The target is a DUF5615 domain-containing protein from an unclassified Nitrospira.

Target sequence: MKFLLDAHLPRRLCTLLSERGHDAVHTLNLPTRNRTKDSVISQISVLEERVVVSKDSDFVYSHVLQGRPWKLLLIKTGNISAQDLIDLLGRHLSTIERVLQTHTLVEVDRSSVRPVI

Starting binder, an 80-residue minibinder: DEIEKEFERKLKEIRKEFDYVIDYLAEKTGDKEKIKKLREIVKESIEKFKKGGYDNFSEASLMALVKKILILIRKEMKKN

Backbone model:
Amino acid sequence: MKFLLDAHLPRRLCTLLSERGHDAVHTLNLPTRNRTKDSVISQISVLEERVVVSKDSDFVYSHVLQGRPWKLLLIKTGNISAQDLIDLLGRHLSTIERVLQTHTLVEVDRSSVRPVI
Amino acid sequence: DEIEKEFERKLKEIRKEFDYVIDYLAEKTGDKEKIKKLREIVKESIEKFKKGGYDNFSEASLMALVKKILILIRKEMKKN
């Protein structure tokens, strides 16, 4: 599965995803790095069929109304350490992958993976 | 006149955003002719849209332009 990670997420999440056989791109590796606009992230998502991973709920509005990003994994954990987030996603990754095959908007909080759309 | 200024601003922004997208694609491929074609697709699509003038200016028409450009880019990327 292909992922595109928001600049605010730890780069080690790309390492986790790659170790699990996924293709992950981090926004800091894009030409404009941390200044990359959400619209550019969303366009790359559609063009390459990359699930956008982000804490930023602003992506939900454009996903619902415009179909961009292609799919969204929304992190709703609140304040969480990088290591705890990596552990959380590592535990749920098989469920996340399965749910993303049939849903385009998936939320993850500290206790659950919730398909929304 | 204010409508025309906002129209031009929106189109310049769309062009700039697609240039960033194509810069990203260029980092992943060594096919310089394909990248040149992708940039031409964006330029030509925006120029064609501009010929309709500000009568085309709506949120729906701009979203349709962006969707059209994305479809054309994806199609070109799949060519061999």
């Amino acid at each position: 599965m292909k992922f595109l990670l928001d600049a605010h997420l730890p780069r080690r999440l790309c390492t986790l995803l790659s170790e699990r056989g996924h293709d992950a791109v981090h926004t800091l590796n894009l030409p404009t790095r941390n200044r990359t606009k959400d619209s550019v992230i969303s366009q790359i998502s559609v063009l390459e069929e990359r699930v956008v991973v982000s804490k930023d709920s602003d992506f939900v509005y454009s996903h619902v109304l415009q179909g961009r990003p292609w799919k969204l994994l929304l992190i709703k954990t609140g304040n969480i350490s990088a290591q705890d987030l990596i552990d959380l996603l590592g535990r749920h990754l098989s469920t996340i992958e399965r749910v993303l095959q049939t849903h385009t908007l998936v939320e993850v909080d500290r206790s659950s993976v919730r398909p929304v759309i | 006149d204010e409508i025309e200024k906002e129209f031009e601003r929106k189109l310049k922004e769309i062009r700039k955003e697609f240039d960033y997208v194509i810069d990203y694609l260029a980092e992943k491929t060594g096919d310089k002719e394909k990248i040149k074609k992708l940039r031409e697709i964006v330029k030509e699509s925006i120029e064609k849209f501009k010929k309709g003038g500000y009568d085309n200016f709506s949120e729906a028409s701009l979203m349709a332009l962006v969707k059209k450009i994305l479809i054309l880019i994806r199609k070109e990327m799949k060519k061999n």

Every structure and every change in binding described here was predicted, not measured.

## Design 1

Val21Leu/Asp23Ile/Tyr24Phe made the binder's first helix more hydrophobic. The starting binder, which served as the reference, had no reliable placement on the target, so the old residues had no assignable contacts. Computed binding went down, and the placement stayed uncertain.

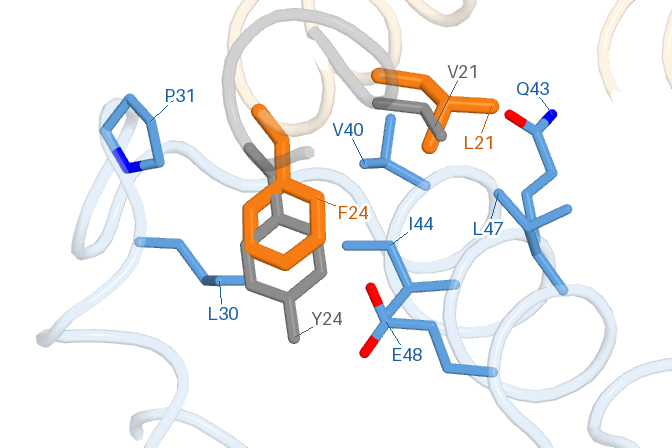
Tyr24Phe and Val21Leu near target Pro31, Gln43, Ile44 and Glu48, with old side chains gray, new ones orange and target residues blue. Here and below, any dashes link polar atoms that lie close in one sampled model; the description keeps to bonds found in a majority of the models.

## Design 2

Tyr24Met/Met63His/Ile73Asn changed the binder's first and third helices, again at positions without known partners. Computed binding fell. With no dependable pose, there were no contacts to explain why.

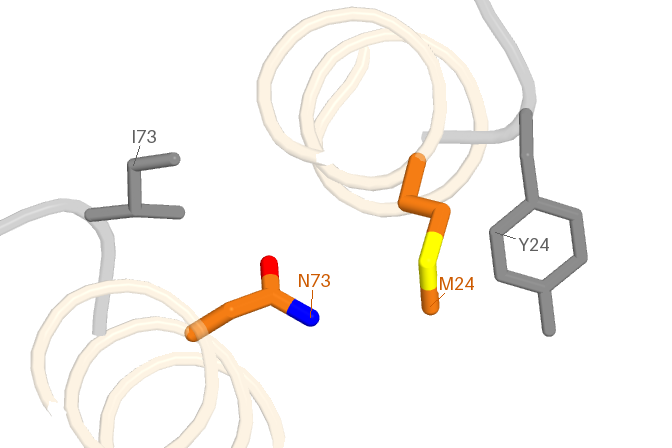
Tyr24Met and Ile73Asn, with the old binder laid onto the new pose and no target residue close enough to draw.

## Design 3

Glu17His replaced an acid of unknown role in the binder's first helix with an imidazole ring. The result was lower computed binding and still no settled position.

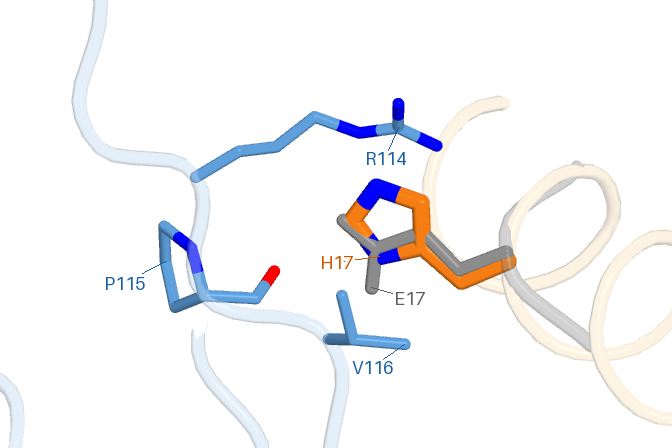
Glu17His near target Arg114, Pro115 and Val116, with the old binder laid onto the new pose.

## Design 4

Glu13Arg/Glu17Tyr removed two acids one turn apart on the binder, neither with an established contact. Computed binding dropped. The docking remained too uncertain to suggest a cause.

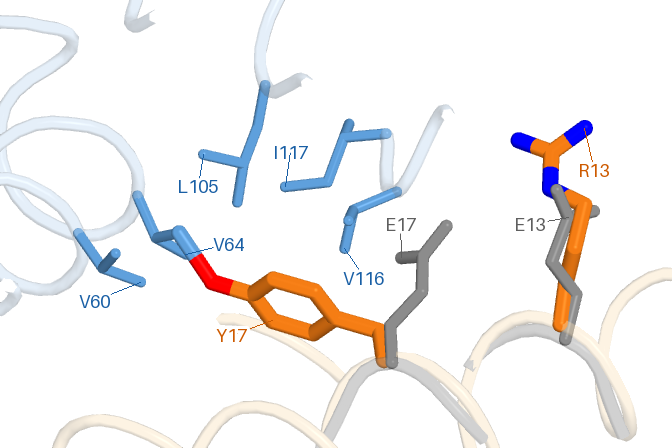
Glu17Tyr and Glu13Arg near target Val60, Val64, Leu105 and Val116, with the old binder laid onto the new pose.

## Design 5

Asp23Asn/Leu70Tyr/Arg74Gln neutralized two binder charges and added an aromatic ring, all at sites with undefined contacts. This lowered computed binding and produced no credible pose.

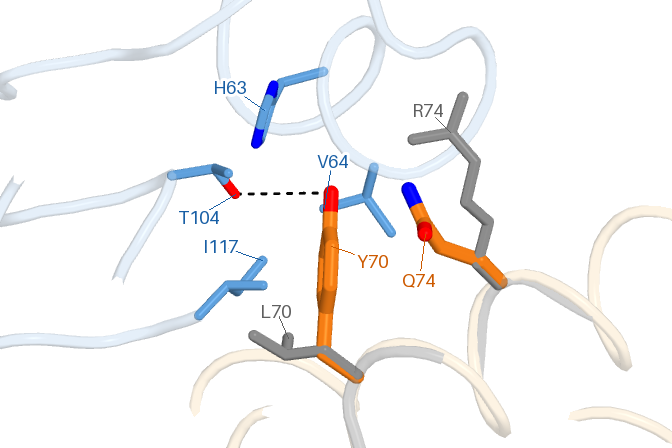
Leu70Tyr and Arg74Gln near target His63, Val64, Thr104 and Ile117, with the old binder laid onto the new pose.

## Design 6

Val66Ser put a small polar residue in the binder's third helix, where valine had no known partner. Computed binding declined, and no trustworthy interface emerged to account for it.

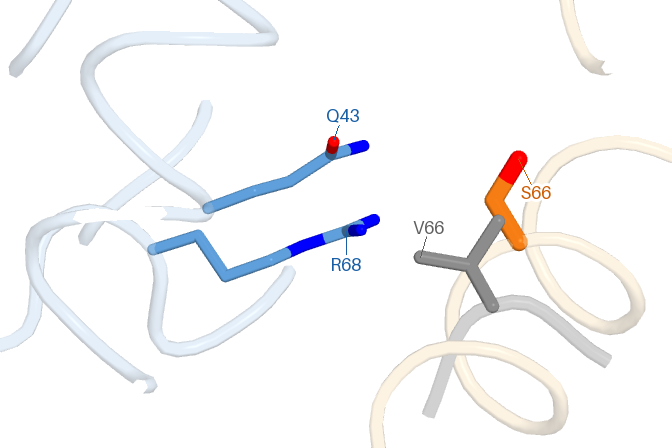
Val66Ser beside target Gln43 and Arg68.

## Design 7

Tyr20Ile exchanged a ring with no assignable contacts for a compact, branched side chain in the binder's first helix. Computed binding rose sharply, and this became the reference. The binder now had a well-defined pose, with Ile20 against target Thr32. Tyrosine may have been too bulky to let the helix settle there.

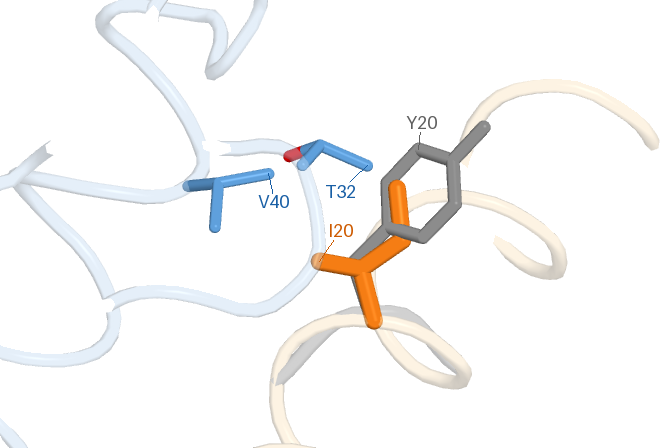
Tyr20Ile beside target Thr32 and Val40.

## Design 8

Glu17Trp replaced a binder glutamate that hydrogen-bonded to target Ser39 and lay against Val40. Computed binding went down steeply. The binder adopted a different pose, with Trp17 on target His103, Val116 and Ile117. The large indole probably fitted the original polar site poorly.

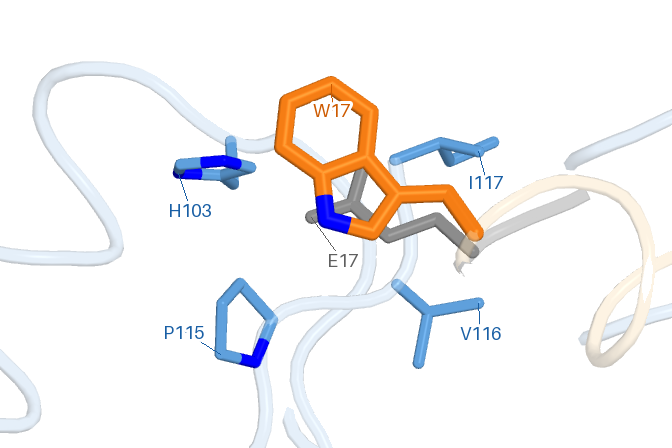
Glu17Trp near target His103, Pro115, Val116 and Ile117, with the old binder laid onto the new pose.

## Design 9

Ile20Val/Ile73Val trimmed the binder residues touching target Thr32 and Leu47, respectively. Computed binding held about steady, so the reference stayed. Both valines kept those contacts, Val20 also met target Val40, and binder Met77 reached Leu47. Neither extra methyl group seemed essential.

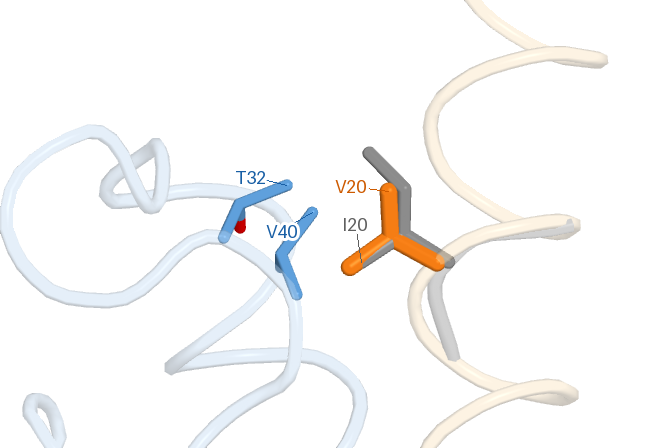
Ile20Val beside target Thr32 and Val40.

## Design 10

Glu13Arg/Ile20Leu/Val21Ile altered three contact residues of the binder. Glu13 had formed a salt bridge with target Lys37, Ile20 had touched Thr32, and Val21 had rested on Val40, Gln43 and Ile44. A large fall in computed binding followed, and the pose became unreliable. Arginine could have repelled Lys37, or the reshaped hydrophobic residues could have crowded the surface; these effects were not separated.

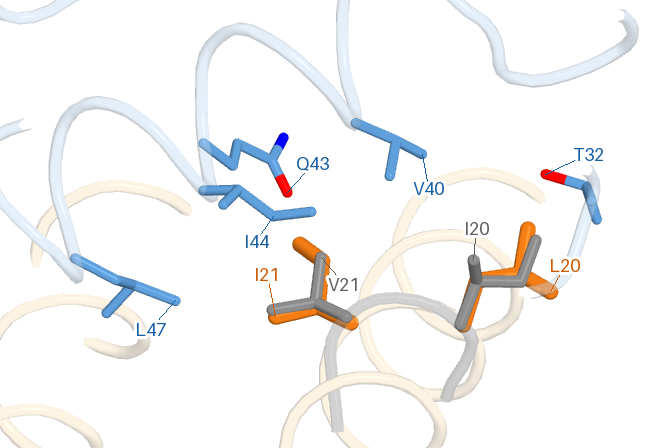
Val21Ile and Ile20Leu near target Thr32, Val40, Gln43 and Ile44.

## Design 11

In Tyr24Ser/Glu27Leu, the binder gave up a tyrosine that lay against target Leu30, Pro31, Ile44 and Glu48 and hydrogen-bonded to Glu48. Binder Glu27 had only grazed target Asn29 and Pro31. Computed binding plunged, and the design lost its defined placement. Losing the ring was the likelier cause, since serine could not cover that surface, although Leu27 may have contributed.

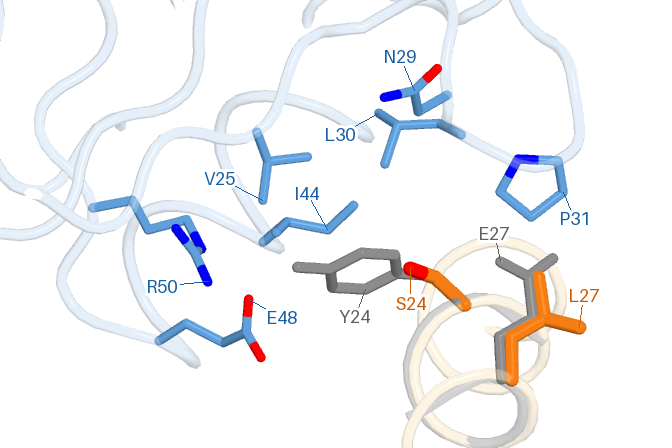
Tyr24Ser and Glu27Leu near target Leu30, Pro31, Ile44 and Glu48, with the variant laid onto the earlier design's pose.

## Design 12

Met63Asn/Lys67Asn changed the binder's third helix, where Met63 touched target Gln66 and Lys67 brushed target Arg68. Computed binding went up, making this the reference. Both asparagines hydrogen-bonded to Arg68, and Asn63 kept the Gln66 contact. Binder Glu17 also gained a hydrogen bond to target Gln43, which binder Val66 now touched. Amide oxygens probably suited the arginine better than a nearby positive lysine had, but neither edit was tried alone.

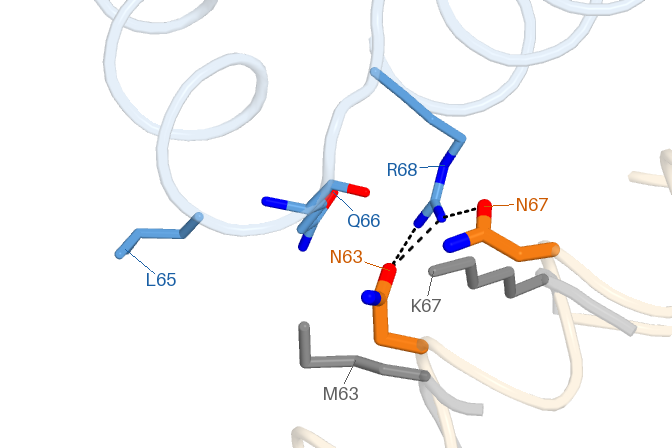
Met63Asn and Lys67Asn beside target Leu65, Gln66 and Arg68.

## Design 13

Tyr24Phe/Ile73Ala removed the binder hydroxyl that bonded to target Glu48 and shortened a side chain resting on target Leu47. Down went computed binding. Phe24 kept the hydrophobic contacts and added target Val25 but lost Glu48, while Ala73 hardly reached Leu47. Binder Leu70 also lost Leu47, though binder Leu25 gained it. The missing hydrogen bond, the looser packing or both could have been responsible.

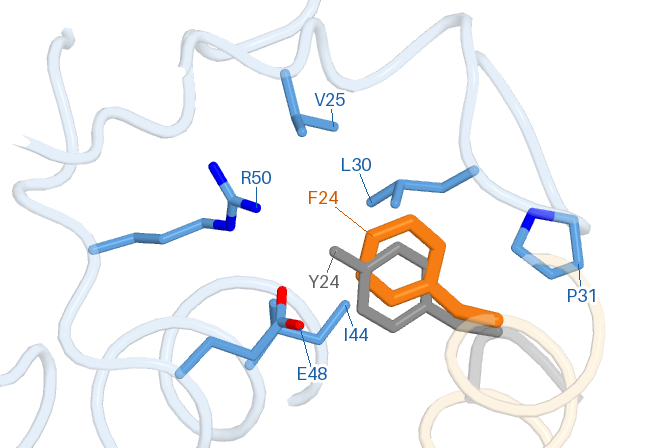
Tyr24Phe among target Val25, Leu30, Pro31, Ile44 and Glu48.

## Design 14

Ile3Leu swapped isomers near the binder's N-terminus, where isoleucine had no lasting target contact. Computed binding was essentially unchanged, and the edit was not kept. Leucine also stayed clear of the target, and a new contact between binder Arg74 and target Leu47 made no evident difference.

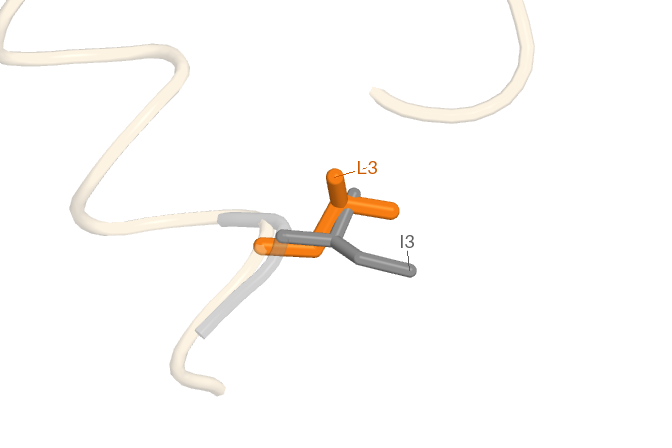
Ile3Leu, with no target residue close enough to draw.

## Design 15

Val21Thr/Glu27Met/Leu38Phe involved the binder's first two helices. Val21 had lain against target Gln43 and Ile44, Glu27 had skimmed Asn29 and Pro31, and Leu38 had made no steady contact. Computed binding increased, and the reference took all three edits.

Thr21 hydrogen-bonded to target Gln43, Met27 settled against Pro31, and Phe38 remained outside the interface. Binder Lys28 met target Glu48, binder Arg74 met Leu47, and binder Asn67 bonded to the backbone of target Gln66, while binder Glu17 and Val66 lost Gln43. Threonine offered a hydroxyl in a valine-like shape, and methionine a nonpolar partner for proline. Either could have helped, but no edit was isolated.

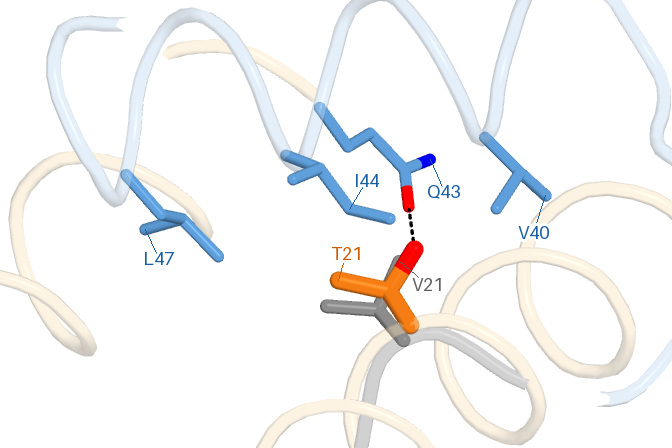
Val21Thr beside target Val40, Gln43, Ile44 and Leu47.

## Design 16

Lys5Glu/Glu6Arg/Glu17Asp reversed two binder charges away from the interface and shortened Glu17, which touched target Lys37 and Val40 and bonded to Ser39. There was little change in computed binding, so the reference stood. Asp17 kept Ser39 and Val40 and formed a salt bridge with Lys37, while binder Glu13 lost its own. One bridge apparently substituted for the other.

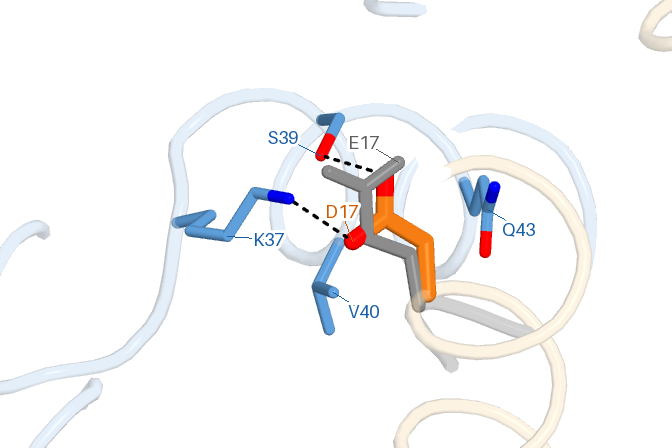
Glu17Asp beside target Lys37, Ser39, Val40 and Gln43.

## Design 17

Glu17Met/Phe18Tyr/Ile73Phe removed that same binder acid and enlarged the residues touching target Gln43 and Leu47, respectively. Computed binding dropped heavily. Tyr18 and Phe73 kept their partners, but Met17 lay on target Ser39 and Val40 without a hydrogen bond. Binder Glu13 lost its bridge to Lys37, and binder Thr21 its packing against Gln43. Disruption of this polar patch was a plausible cause, though added bulk may also have mattered.

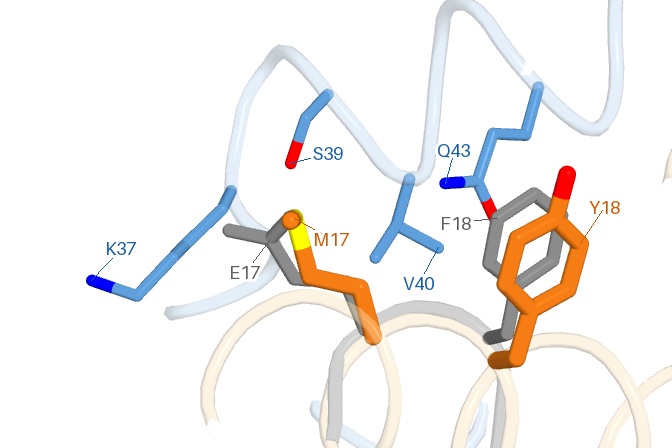
Glu17Met and Phe18Tyr near target Lys37, Ser39, Val40 and Gln43.

## Design 18

Tyr24Trp/Ile73Leu/Arg74Lys preserved each binder residue's general chemistry. Tyr24 had covered target Leu30, Pro31 and Ile44 and bonded to Glu48, Ile73 had touched Leu47, and Arg74 had lain along Val46 and Leu47, bridging to Glu49. Computed binding stayed about level, and the reference was retained.

Trp24 kept tyrosine's contacts, hydrogen bond included, and added target Val25. Leu73 still met Leu47, and Lys74 kept the salt bridge and bonded to the Val46 backbone. Unlike phenylalanine, tryptophan supplied both a ring and a hydrogen-bond donor, which may explain why it was tolerated.

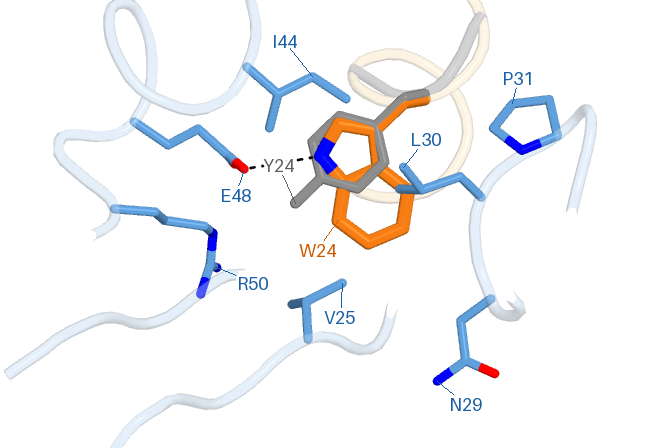
Tyr24Trp among target Val25, Leu30, Pro31, Ile44 and Glu48.

## Design 19

Lys5Glu/Glu17Asp/Gly52Leu changed two binder positions without steady target contacts and again shortened the acid beside target Lys37, Ser39 and Val40. Computed binding scarcely moved, leaving the reference in place. Asp17 once more bridged to Lys37 and bonded to Ser39, suggesting that either acid could serve.

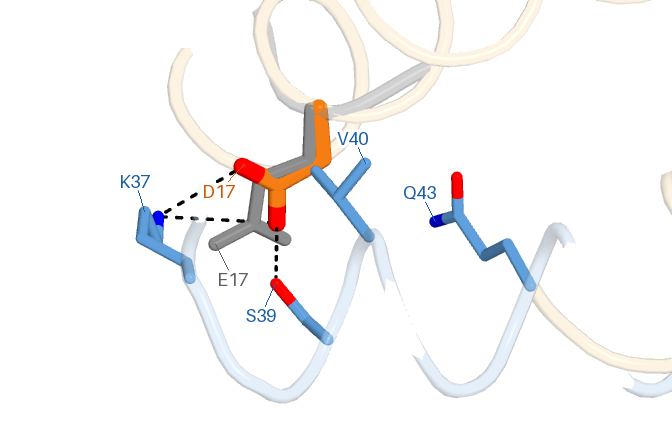
Glu17Asp near target Lys37, Ser39, Val40 and Gln43.

## What the predictions favored

Design 15 was the best overall, carrying Tyr20Ile/Val21Thr/Glu27Met/Leu38Phe/Met63Asn/Lys67Asn, with computed binding far above that of the start.

Final sequence: DEIEKEFERKLKEIRKEFDITIDYLAMKTGDKEKIKKFREIVKESIEKFKKGGYDNFSEASLNALVNKILILIRKEMKKN

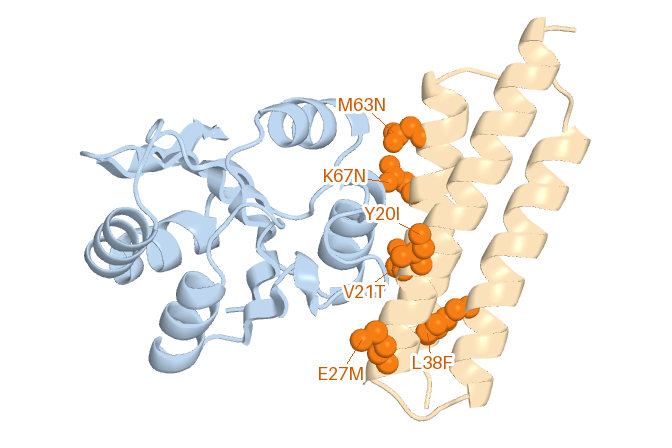
The final complex, with the target pale blue, the binder pale orange and side chains that differ from the start as orange spheres.

On the binder's first helix, the predictions favored acids at 13 and 17 facing target Lys37 and Ser39, and isoleucine or valine at 20 against Thr32 and Val40. Binder position 24 suited an aromatic hydrogen-bond donor, tyrosine or tryptophan, covering target Leu30, Pro31 and Ile44 and reaching Glu48. Binder Thr21 at target Gln43 and Met27 at Pro31 were favored as part of a group, and binder Lys28 formed a salt bridge with Glu48, though it sat near the like-charged target Arg50.

On the third helix, the predictions favored the asparagine pair at binder 63 and 67 for target Arg68. Binder Leu70, a medium aliphatic residue at 73 and Met77 surrounded target Leu47, while arginine or lysine at binder 74 paired with target Glu49.

The clearest things to avoid in the binder were tyrosine at 20 and tryptophan at 17. Computed binding also fell with combinations that removed the acid at 13 or 17, took the ring or donor from 24, or put alanine or phenylalanine at 73, although those edits were not shown to be individually responsible.